# Edits to an antibody Fv directed at a DUF6455 family protein

The target is a DUF6455 family protein from *Tateyamaria* sp.

Target sequence: MTTNRLKLFAGIVDQMAHTRGVDLEQAALRGDISTDDISDLVLRCAECTQTQTCQNWLVDQVGTVSDTPRYCRNAHAFRALALASARDT

Starting Fv, numbered sequentially along each chain: VH: EVKLVESGGGLVKPGGSLKLSCAASGFSFYLYSMSWVRQTPEKRLEWVVSINLESSTNYLDSVKGRFTVSRDNARNILYLQMTSLRSEDTAMYFCARGNGFDPDHGDALDVWGAGTSVTVSS VL: DVLMTQTPLSLPVSLGDQASISCRSSQTLLDSDGFIYLDWFLQKPGQSPKLLIYKASNRFSGVPDRFSGSGSGTDFTLKISRVEAEDLGVYYCFQYLHFPLTFGGGTKLEIK

Modelled complex:
């Protein structure tokens, strides 16, 4: 994966986490996710065929949502992270 | 770094029970699906069961109703409770980490443990 | 169930040779998402299986570039361009598009 593609998907993963109320940097500091785990989320996102649809959806979001889009390959992981984040507050 | 260690295998008579454990370390276990895969004495690989990160499961039909997978995300342990064991269940049982969380498909099995041996013999 | 058929069952080669292993599935492994849900594993003697190739053609991390995978919806090939001694073992193809997930019967790579 090229550096530009890596940055693209890392940004998408970060933005999608934010729609679920998850700050990935803070989750990593709490030990809820490792840097290697974040890399796995990025790689899964890179295999998604819905990148443009996902980016368009993200542009429209205000605040947090109860679920990511159904096509998101990380949807289950973001739900688990959101639950872990809620316990830590 | 990523490490899976199986235990709990042994020799058991037909109709008996065993509980296998898989201790996971080096990754955020609760974020991954997990699978059990077995290897027969003839070296054939057979997928047995998968459990996703929300504990939804898929079983090989021949073990459904006899085997129960579970996970303890607080302790990072995957379990396989086996009951009503048959001679054809004799195998090396591997724990494998799933990567690729597609809701409609299985996952790639990117990390495997060394396995634990189960022998079902009268 | 998806039947996975590997040929040959045994493949004796000399070091430095090219090796080619075939896997055929009874159903297409190409999904509507455009990906092929076919992986290749190597099990070296005394070890657990290791992922080599995922999604038909992608080398897993740390896998040498002498390994390459290719395929269509039902016919897949693993190639080793120059066989080395550490390539000895049994190669398995694996489909994960349809439950139950299924493996091929294996191809044993033997060094003459």

All structures and binding effects described here are computational predictions, and none was measured.

## Alanine in place of VH Ser28

With alanine in place of VH Ser28, in CDR-H1, predicted binding is essentially unchanged. Serine hydrogen-bonds to target Asp37 through both its side chain and its backbone. Alanine keeps the backbone bond, so the hydroxyl seems dispensable. The starting Fv remains the working design.

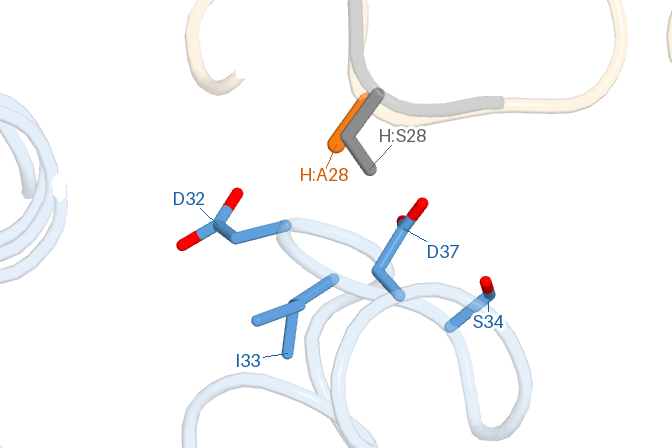
Alanine in place of VH Ser28 near target Ser34 and Asp37, with the old side chain gray, the new one orange and target residues blue. These views use one predicted model apiece and draw its polar contacts as dashes; the discussion ignores those that don't recur across predictions.

## Alanine in place of VL Tyr37

Alanine in place of VL Tyr37, in CDR-L1, leaves predicted binding about the same. The hydrogen bond to target Arg73 disappears, while VL Asp33 gains a backbone hydrogen bond to target Thr49 and VL Lys55 packs against target Glu47. These gains may offset the loss. The edit is not kept.

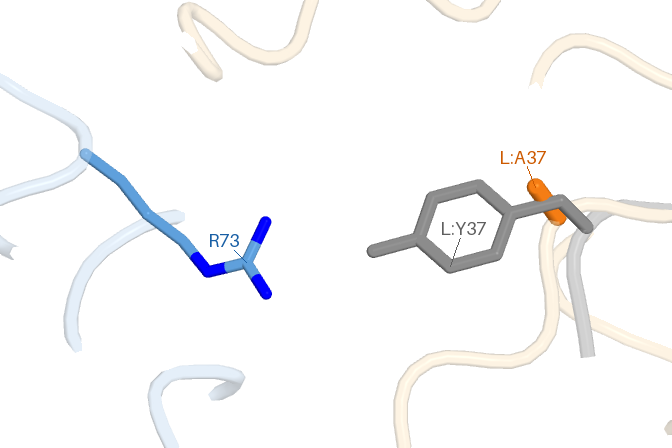
Alanine in place of VL Tyr37, beside target Arg73.

## Aspartate in place of VL Lys55

Predicted binding is weaker with aspartate in place of VL Lys55, in CDR-L2. The lysine forms a salt bridge with target Glu47 but also lies near the like charge of target Arg73. The mutant has no reliable pose, so its contacts are unknown. Facing Glu47 with another acid probably costs more than any relief near Arg73, and lysine stays.

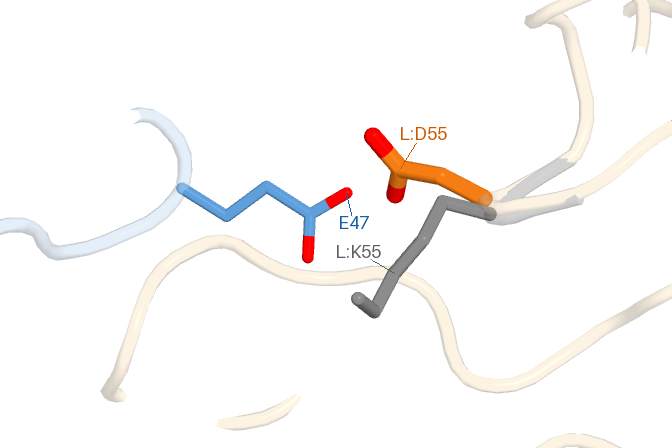
Aspartate in place of VL Lys55, overlaid on the earlier pose beside target Glu47.

## Asparagine in place of VH Gly100

Asparagine in place of VH Gly100, in CDR-H3, makes predicted binding stronger. Glycine only grazes target Arg44, and asparagine just brushes both Arg44 and Arg73. Elsewhere, VH Ser28 gains a hydrogen bond to the backbone of target Ser34. These small changes do not fully explain the gain, although replacing a flexible glycine may steady the loop. This mutant becomes the working design.

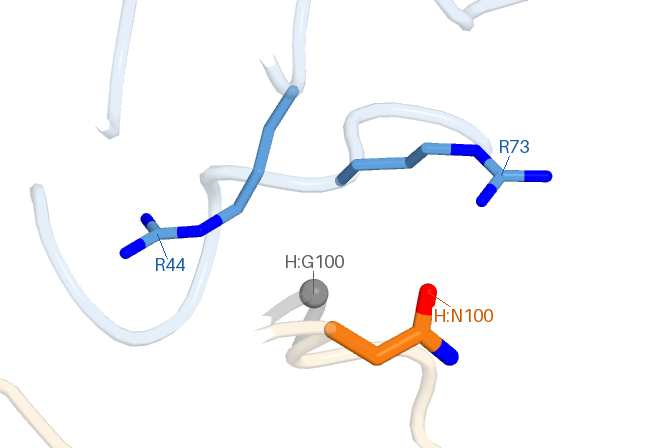
Asparagine in place of VH Gly100, with target Arg44 and Arg73.

## Isoleucine in place of VH Leu53 and valine in place of VH Phe101

This mutant has isoleucine in place of VH Leu53 and valine in place of VH Phe101, and its predicted binding is much weaker. In the working design, Leu53 of CDR-H2 rests against target His76 and Ala77, and Phe101 of CDR-H3 against target Arg44. No convincing complex emerges for the mutant. Valine cannot offer an arginine the broad face of a ring, which makes it the likelier cause, but the edits are not separated here. Both are dropped.

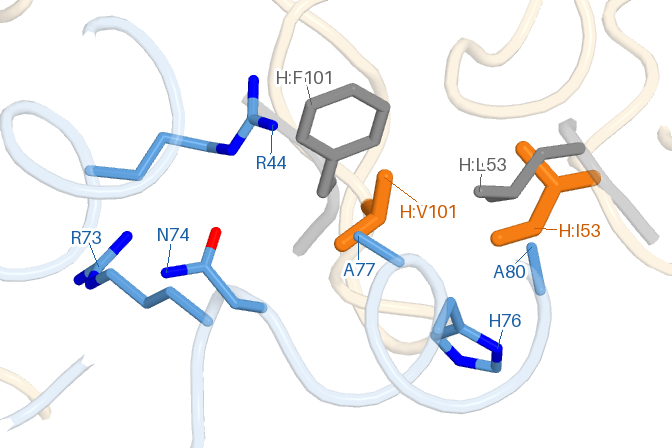
Isoleucine in place of VH Leu53 and valine in place of VH Phe101, with target Arg44, His76 and Ala77.

## Alanine in place of VH Ser28, lysine in place of VH Tyr32 and leucine in place of VL Tyr37

Combining alanine in place of VH Ser28, lysine in place of VH Tyr32 and leucine in place of VL Tyr37 greatly weakens predicted binding. The mutant cannot be placed with confidence and is discarded. Alanine was tolerated at both VH 28 and VL 37 in the starting Fv, and VL Tyr37 now only skims target Arg73. Suspicion therefore falls on the loss of VH Tyr32, in CDR-H1, which packs against and hydrogen-bonds to target Asp37 and Asp40. Lysine complements their charge but may not replace the fit of the ring.

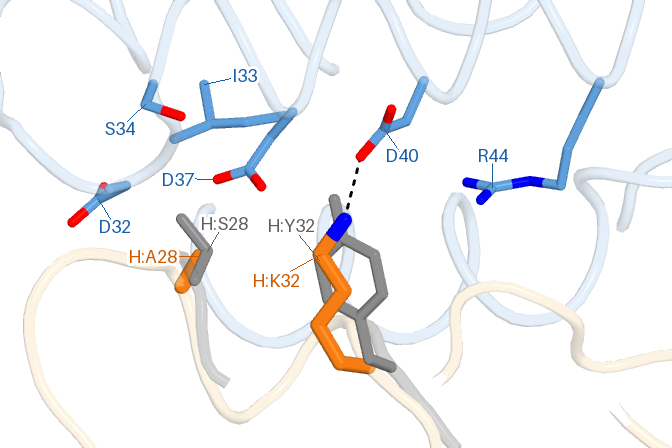
Alanine in place of VH Ser28 and lysine in place of VH Tyr32, with target Ser34, Asp37 and Asp40.

## Leucine in place of VH Pro103 and tryptophan in place of VL Asp33

Predicted binding is far weaker with leucine in place of VH Pro103 and tryptophan in place of VL Asp33. The proline hardly meets target His76 but may shape CDR-H3, while the aspartate, in CDR-L1, forms a salt bridge with target Arg73. Losing either the loop constraint or the charge pair could explain why the mutant finds no dependable pose. Neither edit is kept.

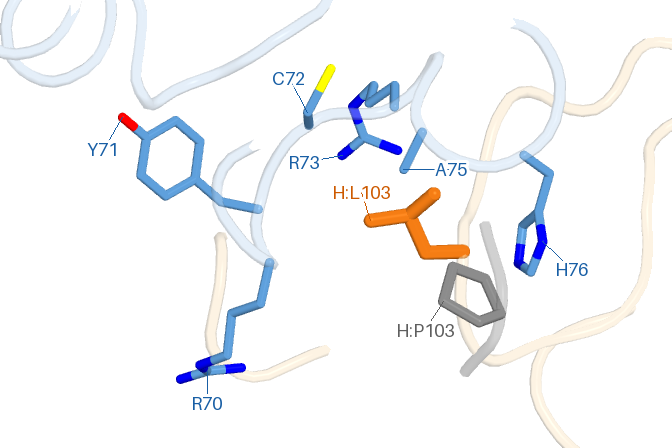
Leucine in place of VH Pro103, near target Arg73 and His76.

## Lysine in place of VH Asn100 and tyrosine in place of VH Phe101

Lysine in place of VH Asn100, together with tyrosine in place of VH Phe101, gives stronger predicted binding. The pose shifts, and where asparagine made only glancing contact, lysine forms salt bridges with target Asp37 and Asp40. Tyrosine keeps the packing on target Arg44, extends it to Asp40, Leu41 and Ala77, and hydrogen-bonds to the backbone of Asp37.

CDR-H1 adjusts as well. VH Tyr30 gains target Leu81, VH Leu31 trades target Ile33 for Asp37, and VH Ser28 loses some of its hydrogen bonding. Both new side chains suit this acidic stretch of helix, so the credit cannot be divided. The pair enters the working design.

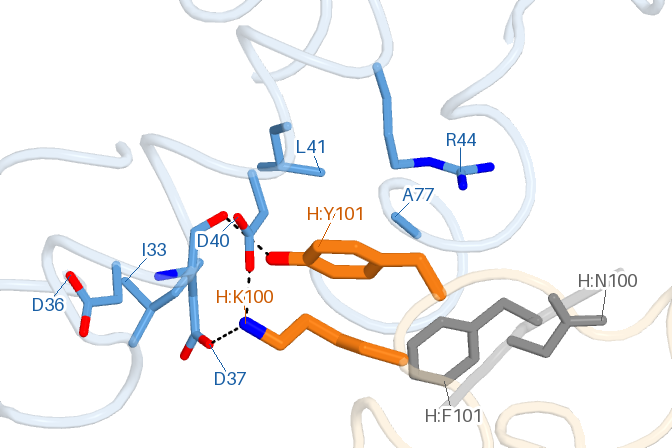
Lysine in place of VH Asn100 and tyrosine in place of VH Phe101, with the earlier binder overlaid on the new pose near target Asp37, Asp40 and Arg44.

## Valine in place of VH Tyr101 and asparagine in place of VH Asp102

With valine in place of VH Tyr101 and asparagine in place of VH Asp102, predicted binding becomes much weaker. The aspartate lies at the fringe of target Arg44, whereas the tyrosine has broad packing and a hydrogen bond that valine could hardly reproduce. As with the previous mutant carrying VH Val101, no trustworthy pose is found, and the edits are set aside.

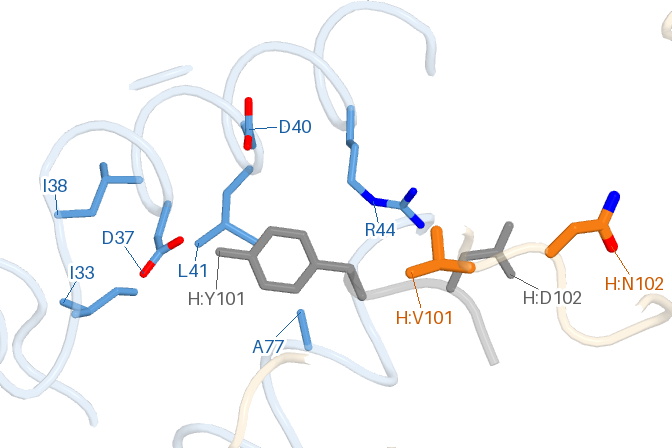
Valine in place of VH Tyr101 and asparagine in place of VH Asp102, overlaid on the earlier pose near target Asp40, Leu41 and Arg44.

## Asparagine in place of VH Asp102

On its own, asparagine in place of VH Asp102 weakens predicted binding. Both side chains make only marginal contact with target Arg44, so the contacts give no clear reason, though in this pose the acid may supply some longer-range attraction. The loss is smaller than with valine alongside, which implicates VH Val101 in the preceding mutant. The working design is unchanged.

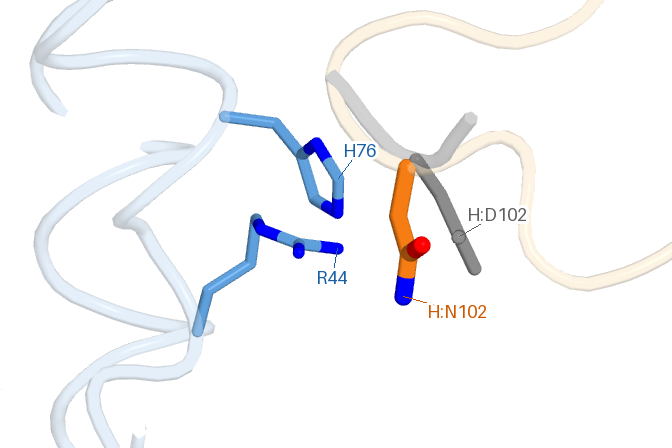
Asparagine in place of VH Asp102, with target Arg44 and His76.

## Isoleucine in place of VH Leu53 and asparagine in place of both VH Lys100 and VH Asp102

Predicted binding is stronger with isoleucine in place of VH Leu53 and asparagine in place of both VH Lys100 and VH Asp102. The pose shifts again. Position 100 gives up its salt bridges and returns to brushing target Arg44 and Arg73, and Asn102 now packs on Arg73. Ile53 covers target His76 and Ala77, where leucine had come to reach only His76.

VH Ser28 recovers its backbone bond to target Asp37, and VH Leu31 moves from Asp37 back to Ile33 and gains a backbone hydrogen bond to Arg44. VH Tyr30 leaves target Leu81, and VH Glu54 loses a hydrogen bond to target His76. Since Asn102 was unfavorable alone, its value appears to depend on its neighbors and the pose. All three edits pass into the working design.

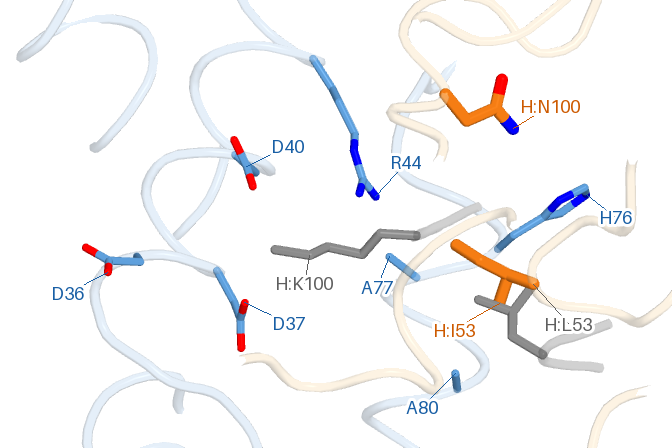
Isoleucine in place of VH Leu53 and asparagine in place of VH Lys100, with target Asp37, Asp40, His76 and Ala77.

## Asparagine in place of VH Tyr32 and glutamate in place of VH Tyr101

A mutant with asparagine in place of VH Tyr32 and glutamate in place of VH Tyr101 shows far weaker predicted binding. In the current pose, Tyr32 engages target Asp37 and Asp40, while Tyr101 lies against target Leu43, Arg44 and Glu47 and makes a backbone hydrogen bond with Arg73. The mutant's placement is unresolved. Both edits remove aromatic surface, and glutamate could also repel Glu47, so either may be responsible. The tyrosines stay.

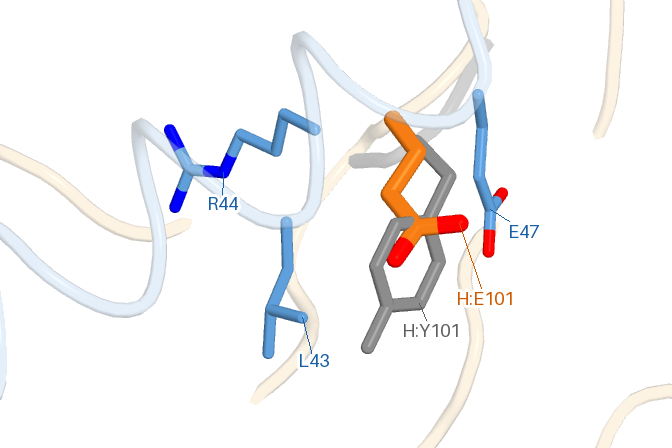
Glutamate in place of VH Tyr101, overlaid on the earlier pose beside target Leu43, Arg44 and Glu47.

## Aspartate in place of VH Asn100

Aspartate in place of VH Asn100 makes predicted binding much weaker. Its light contacts with target Arg44 and Arg73 become salt bridges, and hydrogen bonds appear from VH Ser28 to target Ser34 and from VL Tyr37 to Arg73. However, VH Leu31 loses its bond to Arg44, VH Tyr32 its packing on target Asp40, and VH Ile53 its packing on target Ala77. The new charge pairs may come at the expense of the surrounding fit, and burying an acid near the target's aspartates could add to the cost. Asparagine is retained.

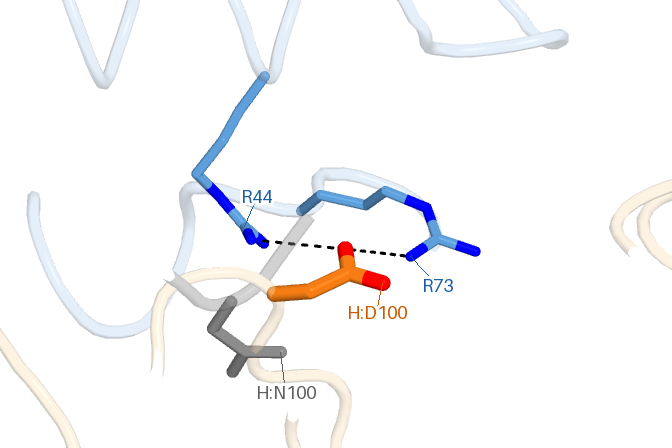
Aspartate in place of VH Asn100, with target Arg44 and Arg73.

## Methionine in place of VH Ile53

Predicted binding is weaker with methionine in place of VH Ile53. Both residues pack on target His76 and Ala77, and VH Glu54 even regains its hydrogen bond to His76, so the contacts do not explain the loss. A compact, branched side chain may sit better here than a long, flexible one. The working design keeps isoleucine.

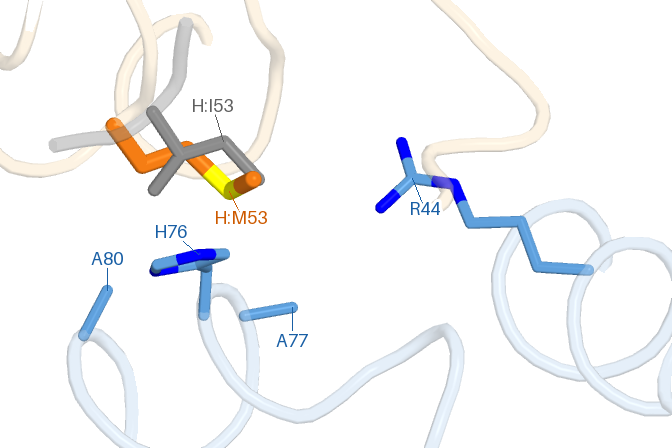
Methionine in place of VH Ile53, with target His76 and Ala77.

## Lysine in place of both VH Phe27 and VH Arg97

Lysine in place of both VH Phe27 and VH Arg97 leaves predicted binding far weaker. Phe27 scarcely reaches target Asp37, but this position commonly supports the fold of CDR-H1. Arg97, at the base of CDR-H3, forms a salt bridge with target Asp40, and lysine preserves its charge without its reach or geometry. With no credible pose for the mutant, the cause remains open, and both edits are dropped.

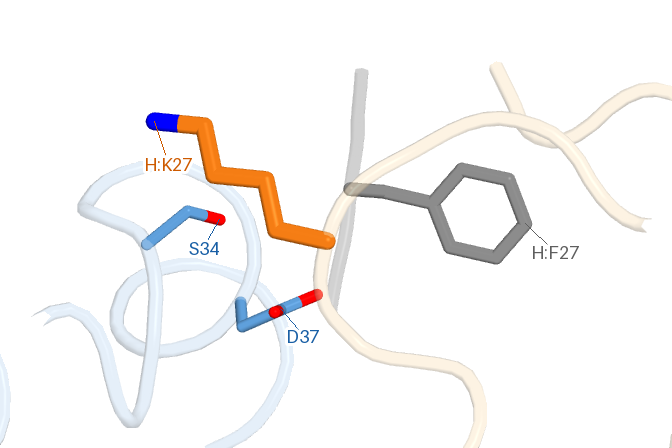
Lysine in place of VH Phe27, near target Ser34 and Asp37.

## Isoleucine in place of VH Tyr30

With isoleucine in place of VH Tyr30, in CDR-H1, predicted binding is much weaker. Tyrosine packs on target Asp32, Ala80 and Ala84 and hydrogen-bonds to the backbone of Asp32. The mutant has no well-defined pose, probably because isoleucine can neither span this surface nor form that bond. Tyrosine remains.

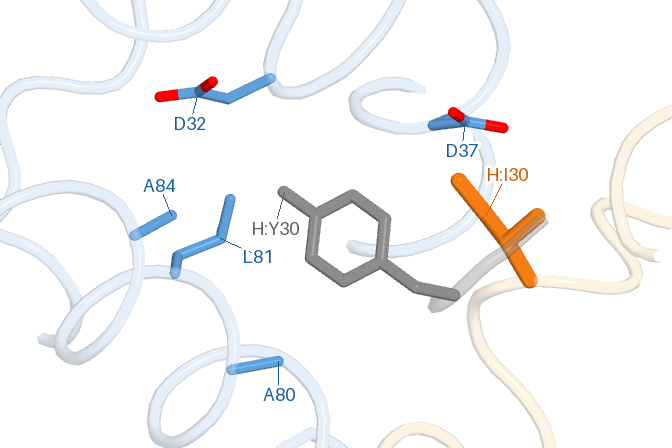
Isoleucine in place of VH Tyr30, with target Asp32, Ala80 and Ala84.

## The resulting design and the target's preferences

The best design differs from the start by VH Ile53, Asn100, Tyr101 and Asn102. Its predicted binding is far stronger than that of the starting Fv, and its interface is modelled with moderate confidence.

Final sequence: VH: EVKLVESGGGLVKPGGSLKLSCAASGFSFYLYSMSWVRQTPEKRLEWVVSINIESSTNYLDSVKGRFTVSRDNARNILYLQMTSLRSEDTAMYFCARGNNYNPDHGDALDVWGAGTSVTVSS VL: DVLMTQTPLSLPVSLGDQASISCRSSQTLLDSDGFIYLDWFLQKPGQSPKLLIYKASNRFSGVPDRFSGSGSGTDFTLKISRVEAEDLGVYYCFQYLHFPLTFGGGTKLEIK

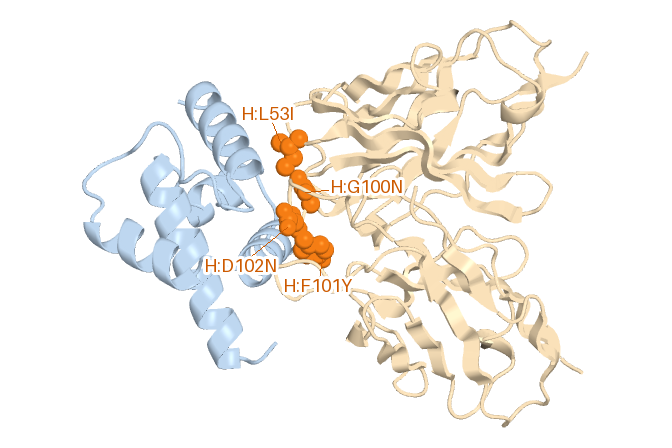
The whole final complex, with the target pale blue, the binder pale orange and the side chains that differ from the start as orange spheres.

The predictions favor aromatic side chains at the main VH contacts: tyrosine at 30 against target Asp32, Ala80 and Ala84, tyrosine at 32 over target Asp37 and Asp40, and a ring at 101 against target Arg44. Only position 30 was tested by a single edit, but every mutant lacking one of these rings has much weaker predicted binding. VH Leu31 and a branched residue at VH 53 cover the nearby target surface of Ile33, His76, Ala77 and Leu81.

Around this core, the predictions favor keeping VL Lys55 opposite target Glu47. The pairs of VH Arg97 with target Asp40 and VL Asp33 with target Arg73 also look worth preserving, on less direct evidence. The side chains of VH Ser28 and VL Tyr37 appear to matter little. In CDR-H3, neutral asparagines at 100 and 102 are favored in combination with VH Ile53 and Tyr101.

The edits to avoid are smaller or non-aromatic replacements for the rings, methionine at VH 53, and an acid at VL 55 or VH 100. The last of these shows that new salt bridges with this target do not guarantee stronger predicted binding.